The binder covers a largely hydrophobic surface of a YbaB/EbfC DNA-binding family protein from Actinomycetes, formed by several helices and neighboring strands with polar residues around the rim. It is a 78-residue minibinder that lays two helices across this site.

Target sequence: MAGSELSGPTGEFHLLLAALRTDRADVASYSRVLSETLGDALPRGMVEIERRRSFADRVAGRLGQPVEVRVSTPQQQLVLTATGDGSVVAEIRQVVRGVVISRRSAELEEWLTVLANELQALAGRDAKAREALSRLLDGS

Starting binder: DSEAQLNRLIKLVVASVAGLIGLMGIQAQLDKELREAREAGASERELRRIRRRFRRKLREFLRGNIDTLEAIRAEPDN

Co-folded model of the target and the binder:
């Protein structure tokens, strides 16, 4: 595969870590690296990231800053939102047959725990999902 | 062995999402502080001071998150 290597499978995780360590810390660059890592590790369409692009971002070709992250599993939707009061709020939604039937606020630690549990369940039920998750550990 | 590898993989994904949460928080707080400063009539010098402070916050956050990710990656399988 060609030059970038950052978009390829396997082995890219150590390159992403190296890029983050040498980054003199443009917020947009860090956001892009993290979102590409998540997109490579999880089934397609499972993670959706909404971004806001300033005029300067558009001129510079930058992706913009993430304002919402949604993680969709068969039974739940896990949502993070940046608010105008300078915080990040977390919501957990229950989903039945593609319909959100309830939603609740959650502490970020609880939200992350639910995410971990959903990933464990997904990997236990689907060998292809397990293979997709493996890319973060080593470029096998 | 494969259970230890799965556990480590899940930790990497969770730590990556935690990193994204932290980044979203830093960005949201910077946006709030710049907005409030502009509403208060802040000069460009004052706005640059705010941006510099958040650049330091971002560097410290990136270091901590990268260290966490590397520690998880380096965990032995057993």
């Amino acid at each position: 595969m060609a030059g970038s290597e950052l978009s390829g499978p396997t082995g890219e995780f150590h390159l992403l870590l190296a890029a983050l360590r040498t980054d003199r810390a443009d917020v947009a660059s860090y956001s892009r690296v993290l979102s590409e890592t998540l997109g490579d590790a999880l089934p397609r369409g499972m993670v959706e990231i909404e971004r806001r692009r300033s005029f300067a971002d558009r001129v510079a070709g930058r992706l913009g800053q993430p304002v919402e992250v949604r993680v969709s599993t068969p039974q739940q939707q896990l949502v993070l939102t940046a608010t105008g009061d300078g915080s990040v709020v977390a919501e957990i939604r229950q989903v039945v047959r593609g319909v959100v039937i309830s939603r609740r606020s959650a502490e970020l630690e609880e939200w992350l725990t639910v995410l971990a549990n959903e990933l464990q369940a997904l990997a236990g039920r689907d060998a292809k999902a397990r293979e997709a998750l493996s890319r973060l550990l080593d470029g096998s | 062995d494969s259970e230890a590898q799965l556990n480590r993989l899940i930790k990497l994904v969770v730590a990556s999402v935690a990193g994204l949460i932290g980044l979203m928080g830093i960005q949201a707080q910077l946006d709030k502080e710049l907005r409030e400063a502009r509403e208060a009539g802040a000069s460009e010098r004052e706005l640059r001071r705010i941006r510099r402070r958040f650049r330091r916050k971002l560097r410290e956050f990136l270091r901590g998150n990268i260290d966490t990710l590397e520690a998880i990656r380096a965990e032995p399988d057993n």

All structures and binding effects described here are computed, and experiments could show something different. Each candidate is built from and compared with the baseline, the best design so far. Swaps are always in the binder.

The first candidate changes Leu12 to Phe and Leu20 to Lys, both in the first helix. Leu12 rests on target Phe13, and Leu20 on target Leu34 and Val69. The predicted effect on binding is strongly unfavorable, and no reliable bound structure emerges. Burying a lysine charge among hydrophobic side chains is a likely cause, though the swaps are not separated here.

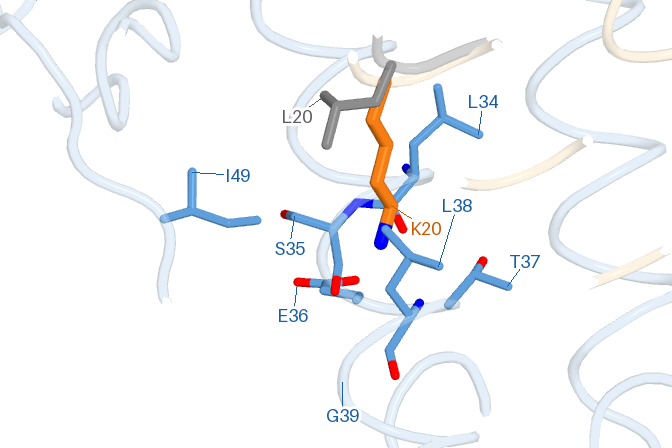
Leu20 to Lys, overlaid on the earlier pose near target Leu34 and Leu38, with the old side chain gray, the new one orange and target residues blue. Only one of the repeated predictions is pictured each time, with dashes for its possible hydrogen bonds; the text counts only contacts that most of the models share.

Met24 to Ala shortens a first-helix side chain that lies across target Pro66, Val67, Leu80, Thr81 and Ala82. This candidate is expected to come out far behind the baseline. It cannot be placed confidently on the target, probably because alanine leaves empty the space that methionine fills against these strands.

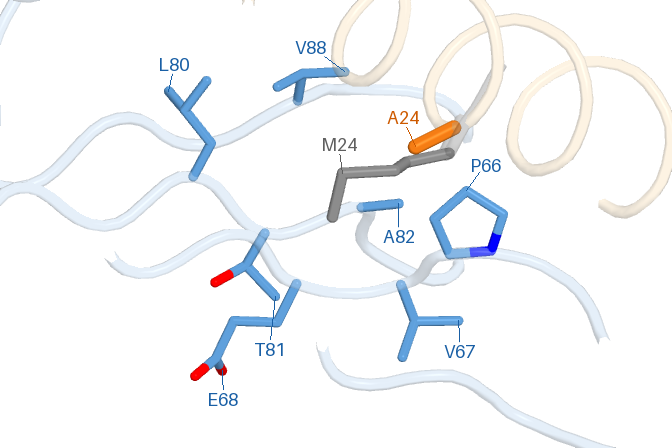
Met24 to Ala, with target Pro66, Val67, Leu80 and Ala82.

Leu20 to Phe is paired with Gln29 to Ser. The leucine contacts target Leu34 and Val69, while the glutamine only grazes target Asp85 and Gly86. Predicted affinity is far lower than the baseline's, with no dependable binding geometry. The rigid ring may not fit the leucine's site, although the serine could contribute.

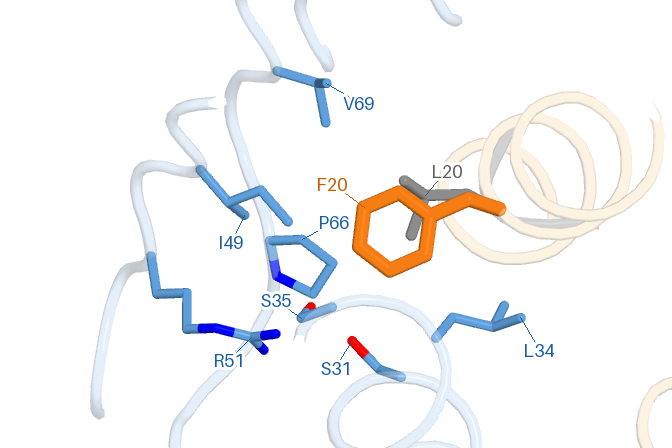
Leu20 to Phe, with target Ser31, Leu34 and Val69.

Arg73 to Lys alters a second-helix residue that skims target His14, Leu136, Leu137 and Asp138. Once it is in the sequence, affinity is predicted to be about unchanged. Lysine brushes target His14, Leu17 and Ser140, and this peripheral site seems to accept either positive side chain.

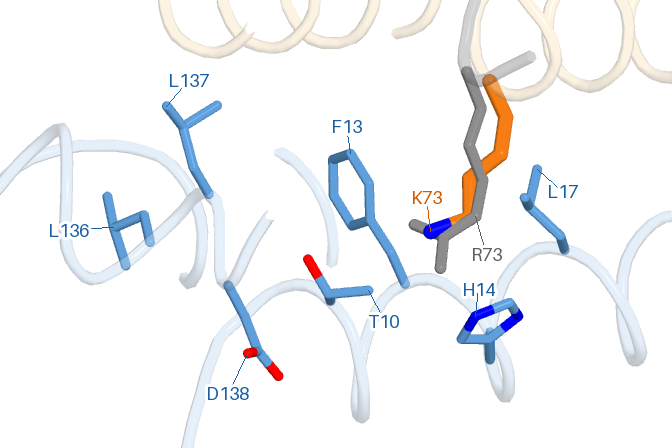
Arg73 to Lys, with target His14, Leu17 and Asp138.

Another candidate combines Leu20 to Phe with Ile21 to Leu. Leu20 meets target Leu34 and Val69, and Ile21 meets target Leu80, Val88, Leu108 and Leu112. This form is modelled to grip far less tightly, and its placement is uncertain. Both candidates carrying Phe20 fare badly, which suggests crowding by the ring without isolating it.

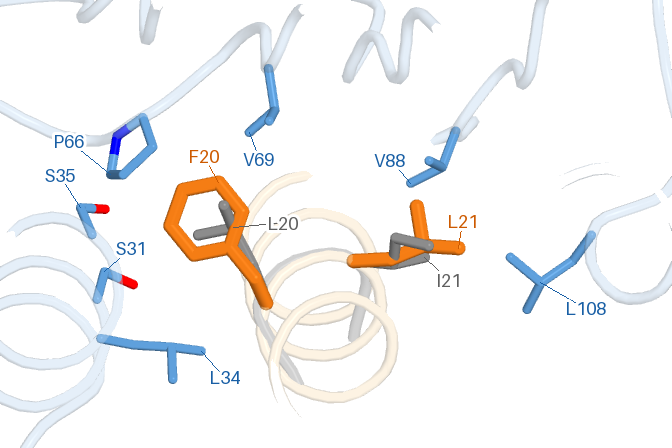
Leu20 to Phe and Ile21 to Leu, with target Leu34, Val69, Val88 and Leu108.

Lys32 to Asn replaces a first-helix residue lying against target Asp85 and Gly86. The computed effect on binding is strongly unfavorable. Asparagine hardly reaches this turn, Asp31 loses its salt bridge to target Arg52, Arg35 its hydrogen bond to the target Gly84 backbone, and Leu12 its contact with target Phe13. Lysine's length and positive charge may steady this polar end of the interface.

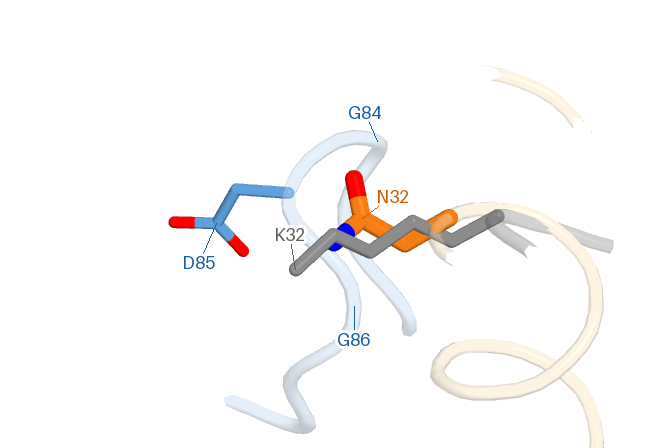
Lys32 to Asn, with target Gly84, Asp85 and Gly86.

Gly25 to Ile and Gln29 to Asp change residues in light contact with target Gly86, the glycine also approaching target Val88 and the glutamine target Asp85. The pair is expected to finish far behind the baseline. No trustworthy complex results. Isoleucine may lack room, aspartate may be repelled by target Asp85, or both.

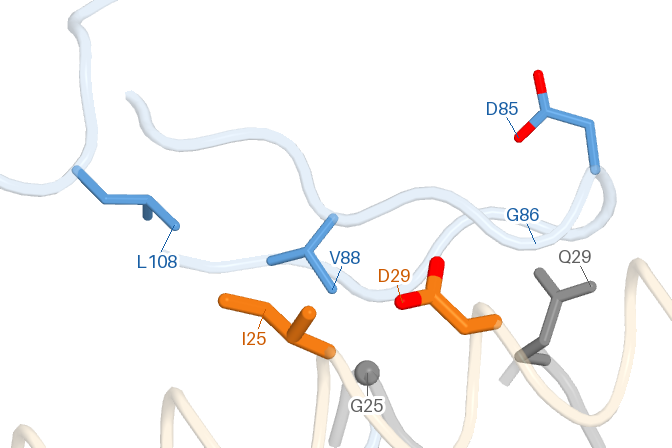
Gly25 to Ile and Gln29 to Asp, with target Asp85, Gly86 and Val88.

Leu12 to Val accompanies Phe61 to Tyr. The leucine sits on target Phe13, and the phenylalanine just reaches target Tyr30. Computed affinity is similar to the baseline's. Neither new residue keeps a steady target contact, suggesting that both positions contribute little. Elsewhere, Ile21 gains target Trp111 and Asp31 loses its salt bridge to target Arg52.

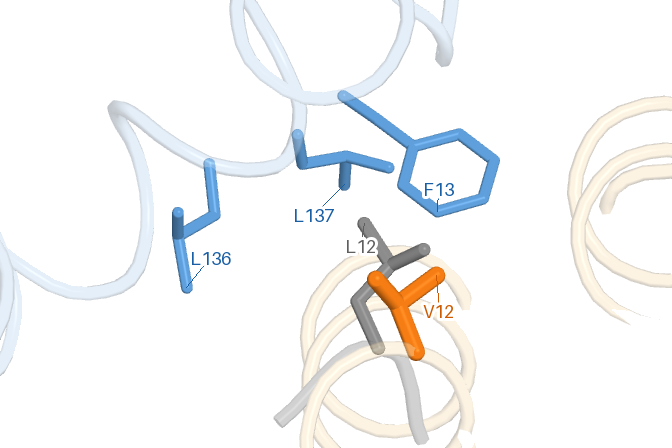
Leu12 to Val, with target Phe13, Leu136 and Leu137.

Ile21 to Ala and Ile66 to Met alter one residue in each helix. Ile21 contacts target Leu80, Val88, Leu108 and Leu112, and Ile66 contacts target Leu20 and Arg21. With both in place, predicted affinity is much higher, and this candidate becomes the baseline. Ala21 keeps only target Leu108, Ala18 gains target Leu112, and Met66 lies on target Leu17 and Leu20. Removing the branched isoleucine may let the first helix settle, and flexible methionine may suit the leucine patch, but neither swap can be credited alone.

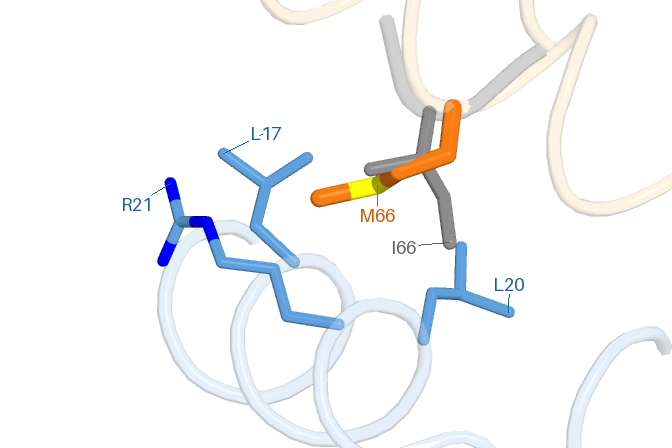
Ile66 to Met, with target Leu17, Leu20 and Arg21.

Leu12 to Tyr enlarges a residue that now only grazes target Leu137. The tyrosine form is predicted to hold about as tightly as the baseline. Leu62 gains target Leu20, but the ring merely skims its surroundings, including target Phe13 and Leu136, probably burying little extra surface.

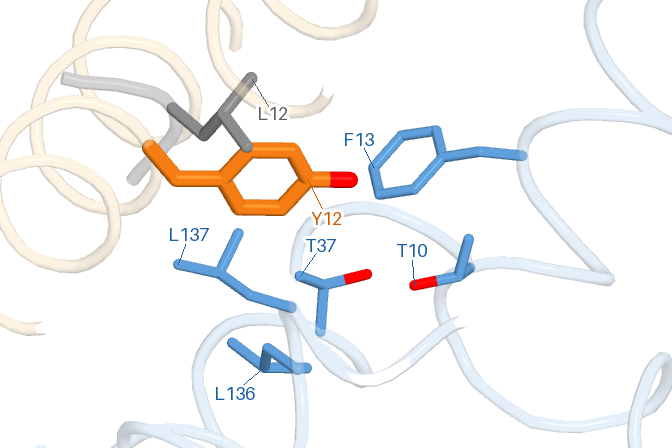
Leu12 to Tyr, with target Phe13, Thr37 and Leu137.

Ser16 to Val replaces a small polar residue beside target Leu38. The modelled effect on binding is neutral. Valine touches both Leu34 and Leu38 of the target, so the contacts do not explain the lack of benefit.

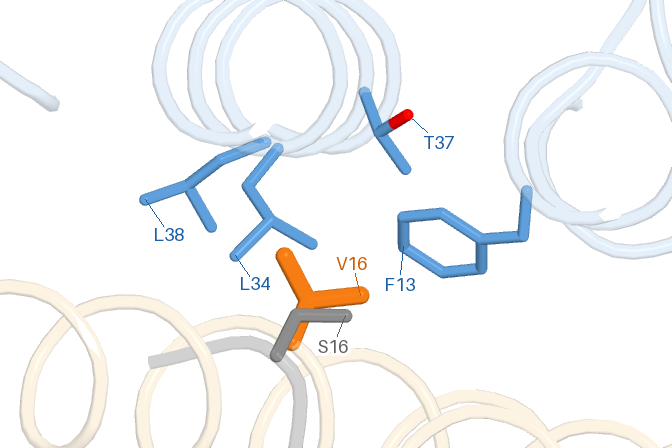
Ser16 to Val, with target Leu34 and Leu38.

Gln27 to His changes a first-helix residue resting against target Gln65. It is expected to come out level with the baseline. Histidine keeps the contact and adds a hydrogen bond to the same residue, which may only replace one made with water.

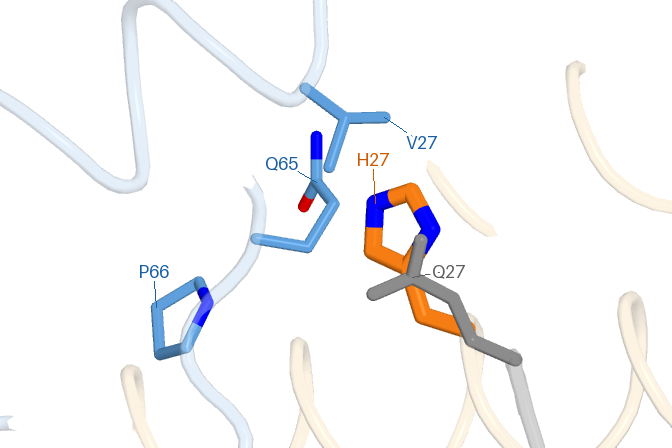
Gln27 to His, with target Val27, Gln65 and Pro66.

Asn65 to Gly removes a second-helix side chain that leans on target Tyr30 and hydrogen bonds to it. Predicted affinity stays close to the baseline's. Glycine scarcely meets the tyrosine, but Phe61 now lies against it and may compensate.

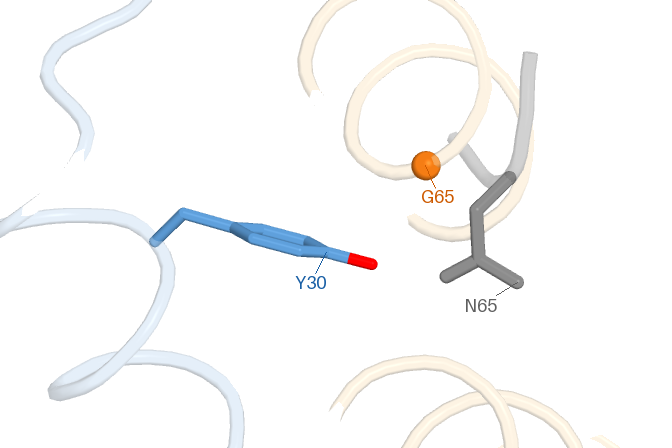
Asn65 to Gly, with target Tyr30.

Leu62 to Ile moves the branch point of another side chain contacting target Tyr30. Once this swap is made, predicted affinity is higher, and it joins Ala21 and Met66 in the baseline. Isoleucine contacts target Val27 as well as Tyr30, suggesting a better shape match at the same size.

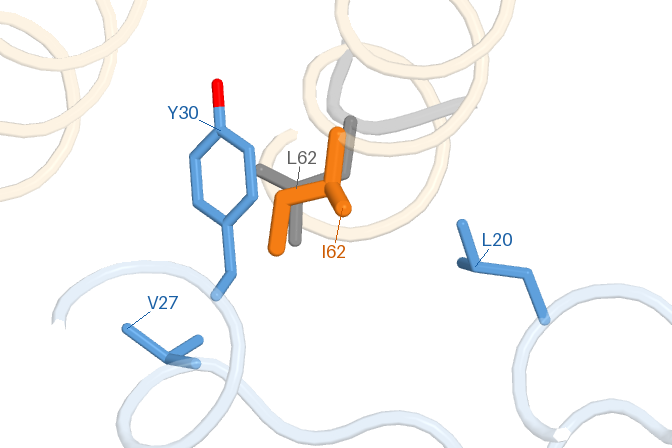
Leu62 to Ile, with target Leu20, Val27 and Tyr30.

Leu9 to Ala is combined with Ser16 to Gln. The leucine touches target Leu133, Ser134 and Leu136, and the serine target Leu38. This form is computed to grip about as tightly as the baseline. Ala9 meets target Leu133 and Leu137, and Gln16 meets target Leu34 and Thr37, so both sites appear adaptable.

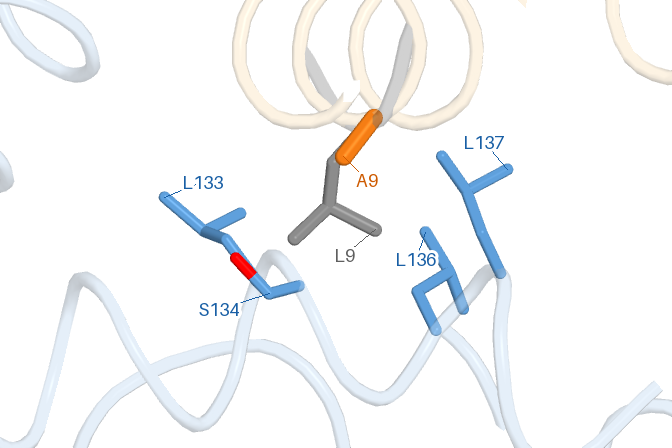
Leu9 to Ala, with target Leu133, Ser134 and Leu136.

Ala21 to Glu and Leu58 to Tyr replace residues touching target Leu108 and Val27, respectively. Their predicted joint effect is neutral. Glu21 reaches target Leu80, Val88 and Leu108, Tyr58 keeps target Val27, and Met24 gains target Val88. The added packing may offset two losses, the hydrogen bond from Asp31 to target Gln65 and the salt bridge from Glu70 to target Arg21.

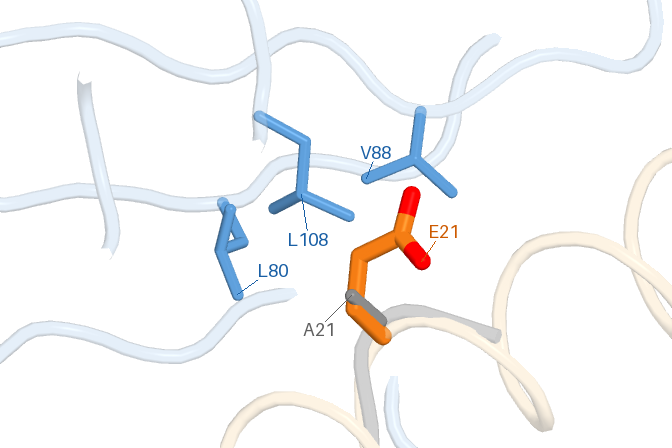
Ala21 to Glu, with target Leu80, Val88 and Leu108.

Ile10 to Val trims a first-helix residue set against target Ala116, Leu119 and Gln120. The candidate is expected to finish even with the baseline. Valine gives up the glutamine but retains both hydrophobic partners, which seem sufficient.

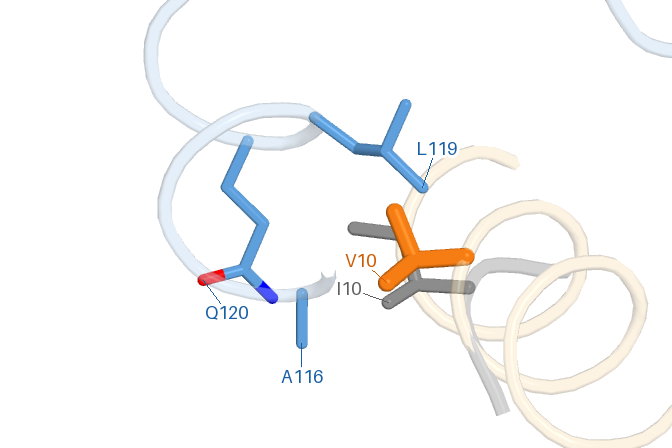
Ile10 to Val, with target Ala116, Leu119 and Gln120.

Leu12 to Phe comes with Arg59 to Ile. In this baseline, the leucine contacts target Leu136 and the arginine forms a salt bridge with target Asp23. Modelled affinity is similar. Phe12 adds target Phe13, while Ile59 has no lasting contact. The salt bridge may be worth little, or the swaps may cancel.

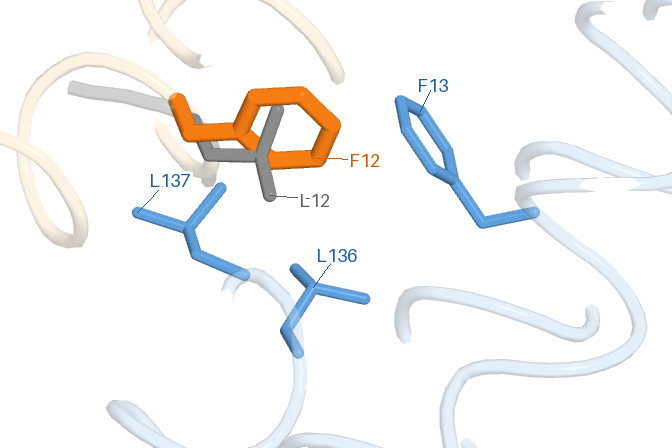
Leu12 to Phe, with target Phe13, Leu136 and Leu137.

Leu9 to Ala, made alone, shortens the side chain lying on target Leu133, Ser134 and Leu136. With it in place, affinity is predicted to be essentially unchanged. Alanine contacts target Leu133 and Leu137, and Leu6 gains target Leu133, perhaps making up for the lost bulk.

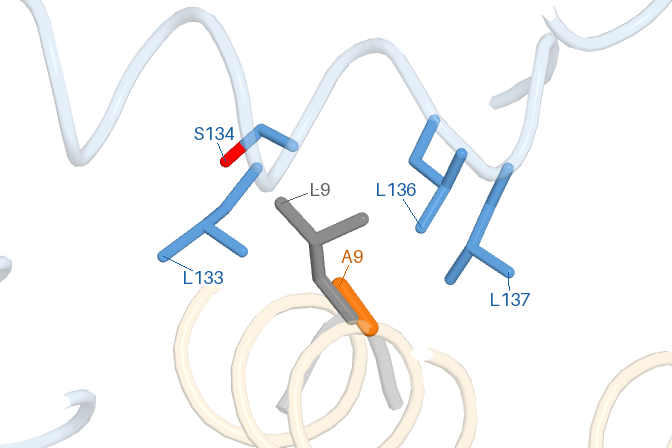
Leu9 to Ala, with target Leu133, Leu136 and Leu137.

The best design overall carries Ile21 to Ala, Leu62 to Ile and Ile66 to Met. It has a confidently modelled interface and is predicted to bind far better than the starting binder.

Final sequence: DSEAQLNRLIKLVVASVAGLAGLMGIQAQLDKELREAREAGASERELRRIRRRFRRKLREFIRGNMDTLEAIRAEPDN

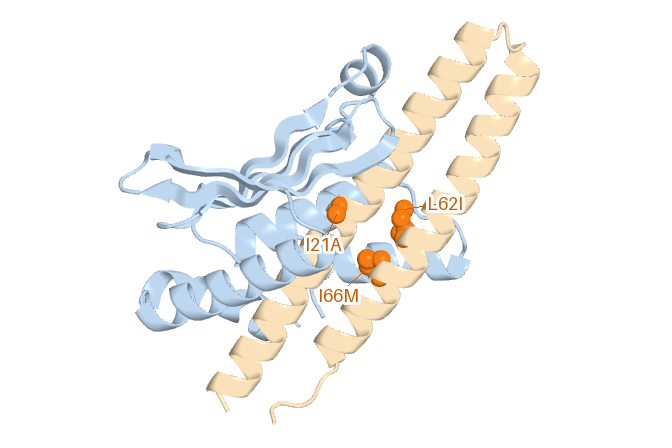
The final complex, with the target pale blue, the binder pale orange and the side chains that differ from the start as orange spheres.

For this target, the predictions favor a first helix with an aliphatic face. Met24 supplies a long hydrophobic side chain against the target's strands, and Leu20 appears to need a medium, nonpolar one, though it is only varied alongside other swaps. Val13, Val14 and Val17 extend this face but are untested. At the polar end, Lys32 is preferred over asparagine beside target Asp85. On the second helix, the predictions favor Ile62 against target Val27 and Tyr30, and Met66 against target Leu17 and Leu20, the latter in combination with Ala21.

Binder positions 9, 10, 12, 16, 27, 58, 59, 61, 65 and 73 each tolerate some change without predicted gain, so an extra contact does not by itself make a better design. The predictions argue against alanine at 24, asparagine at 32, isoleucine at 25 together with aspartate at 29, and probably a charged or aromatic side chain at 20.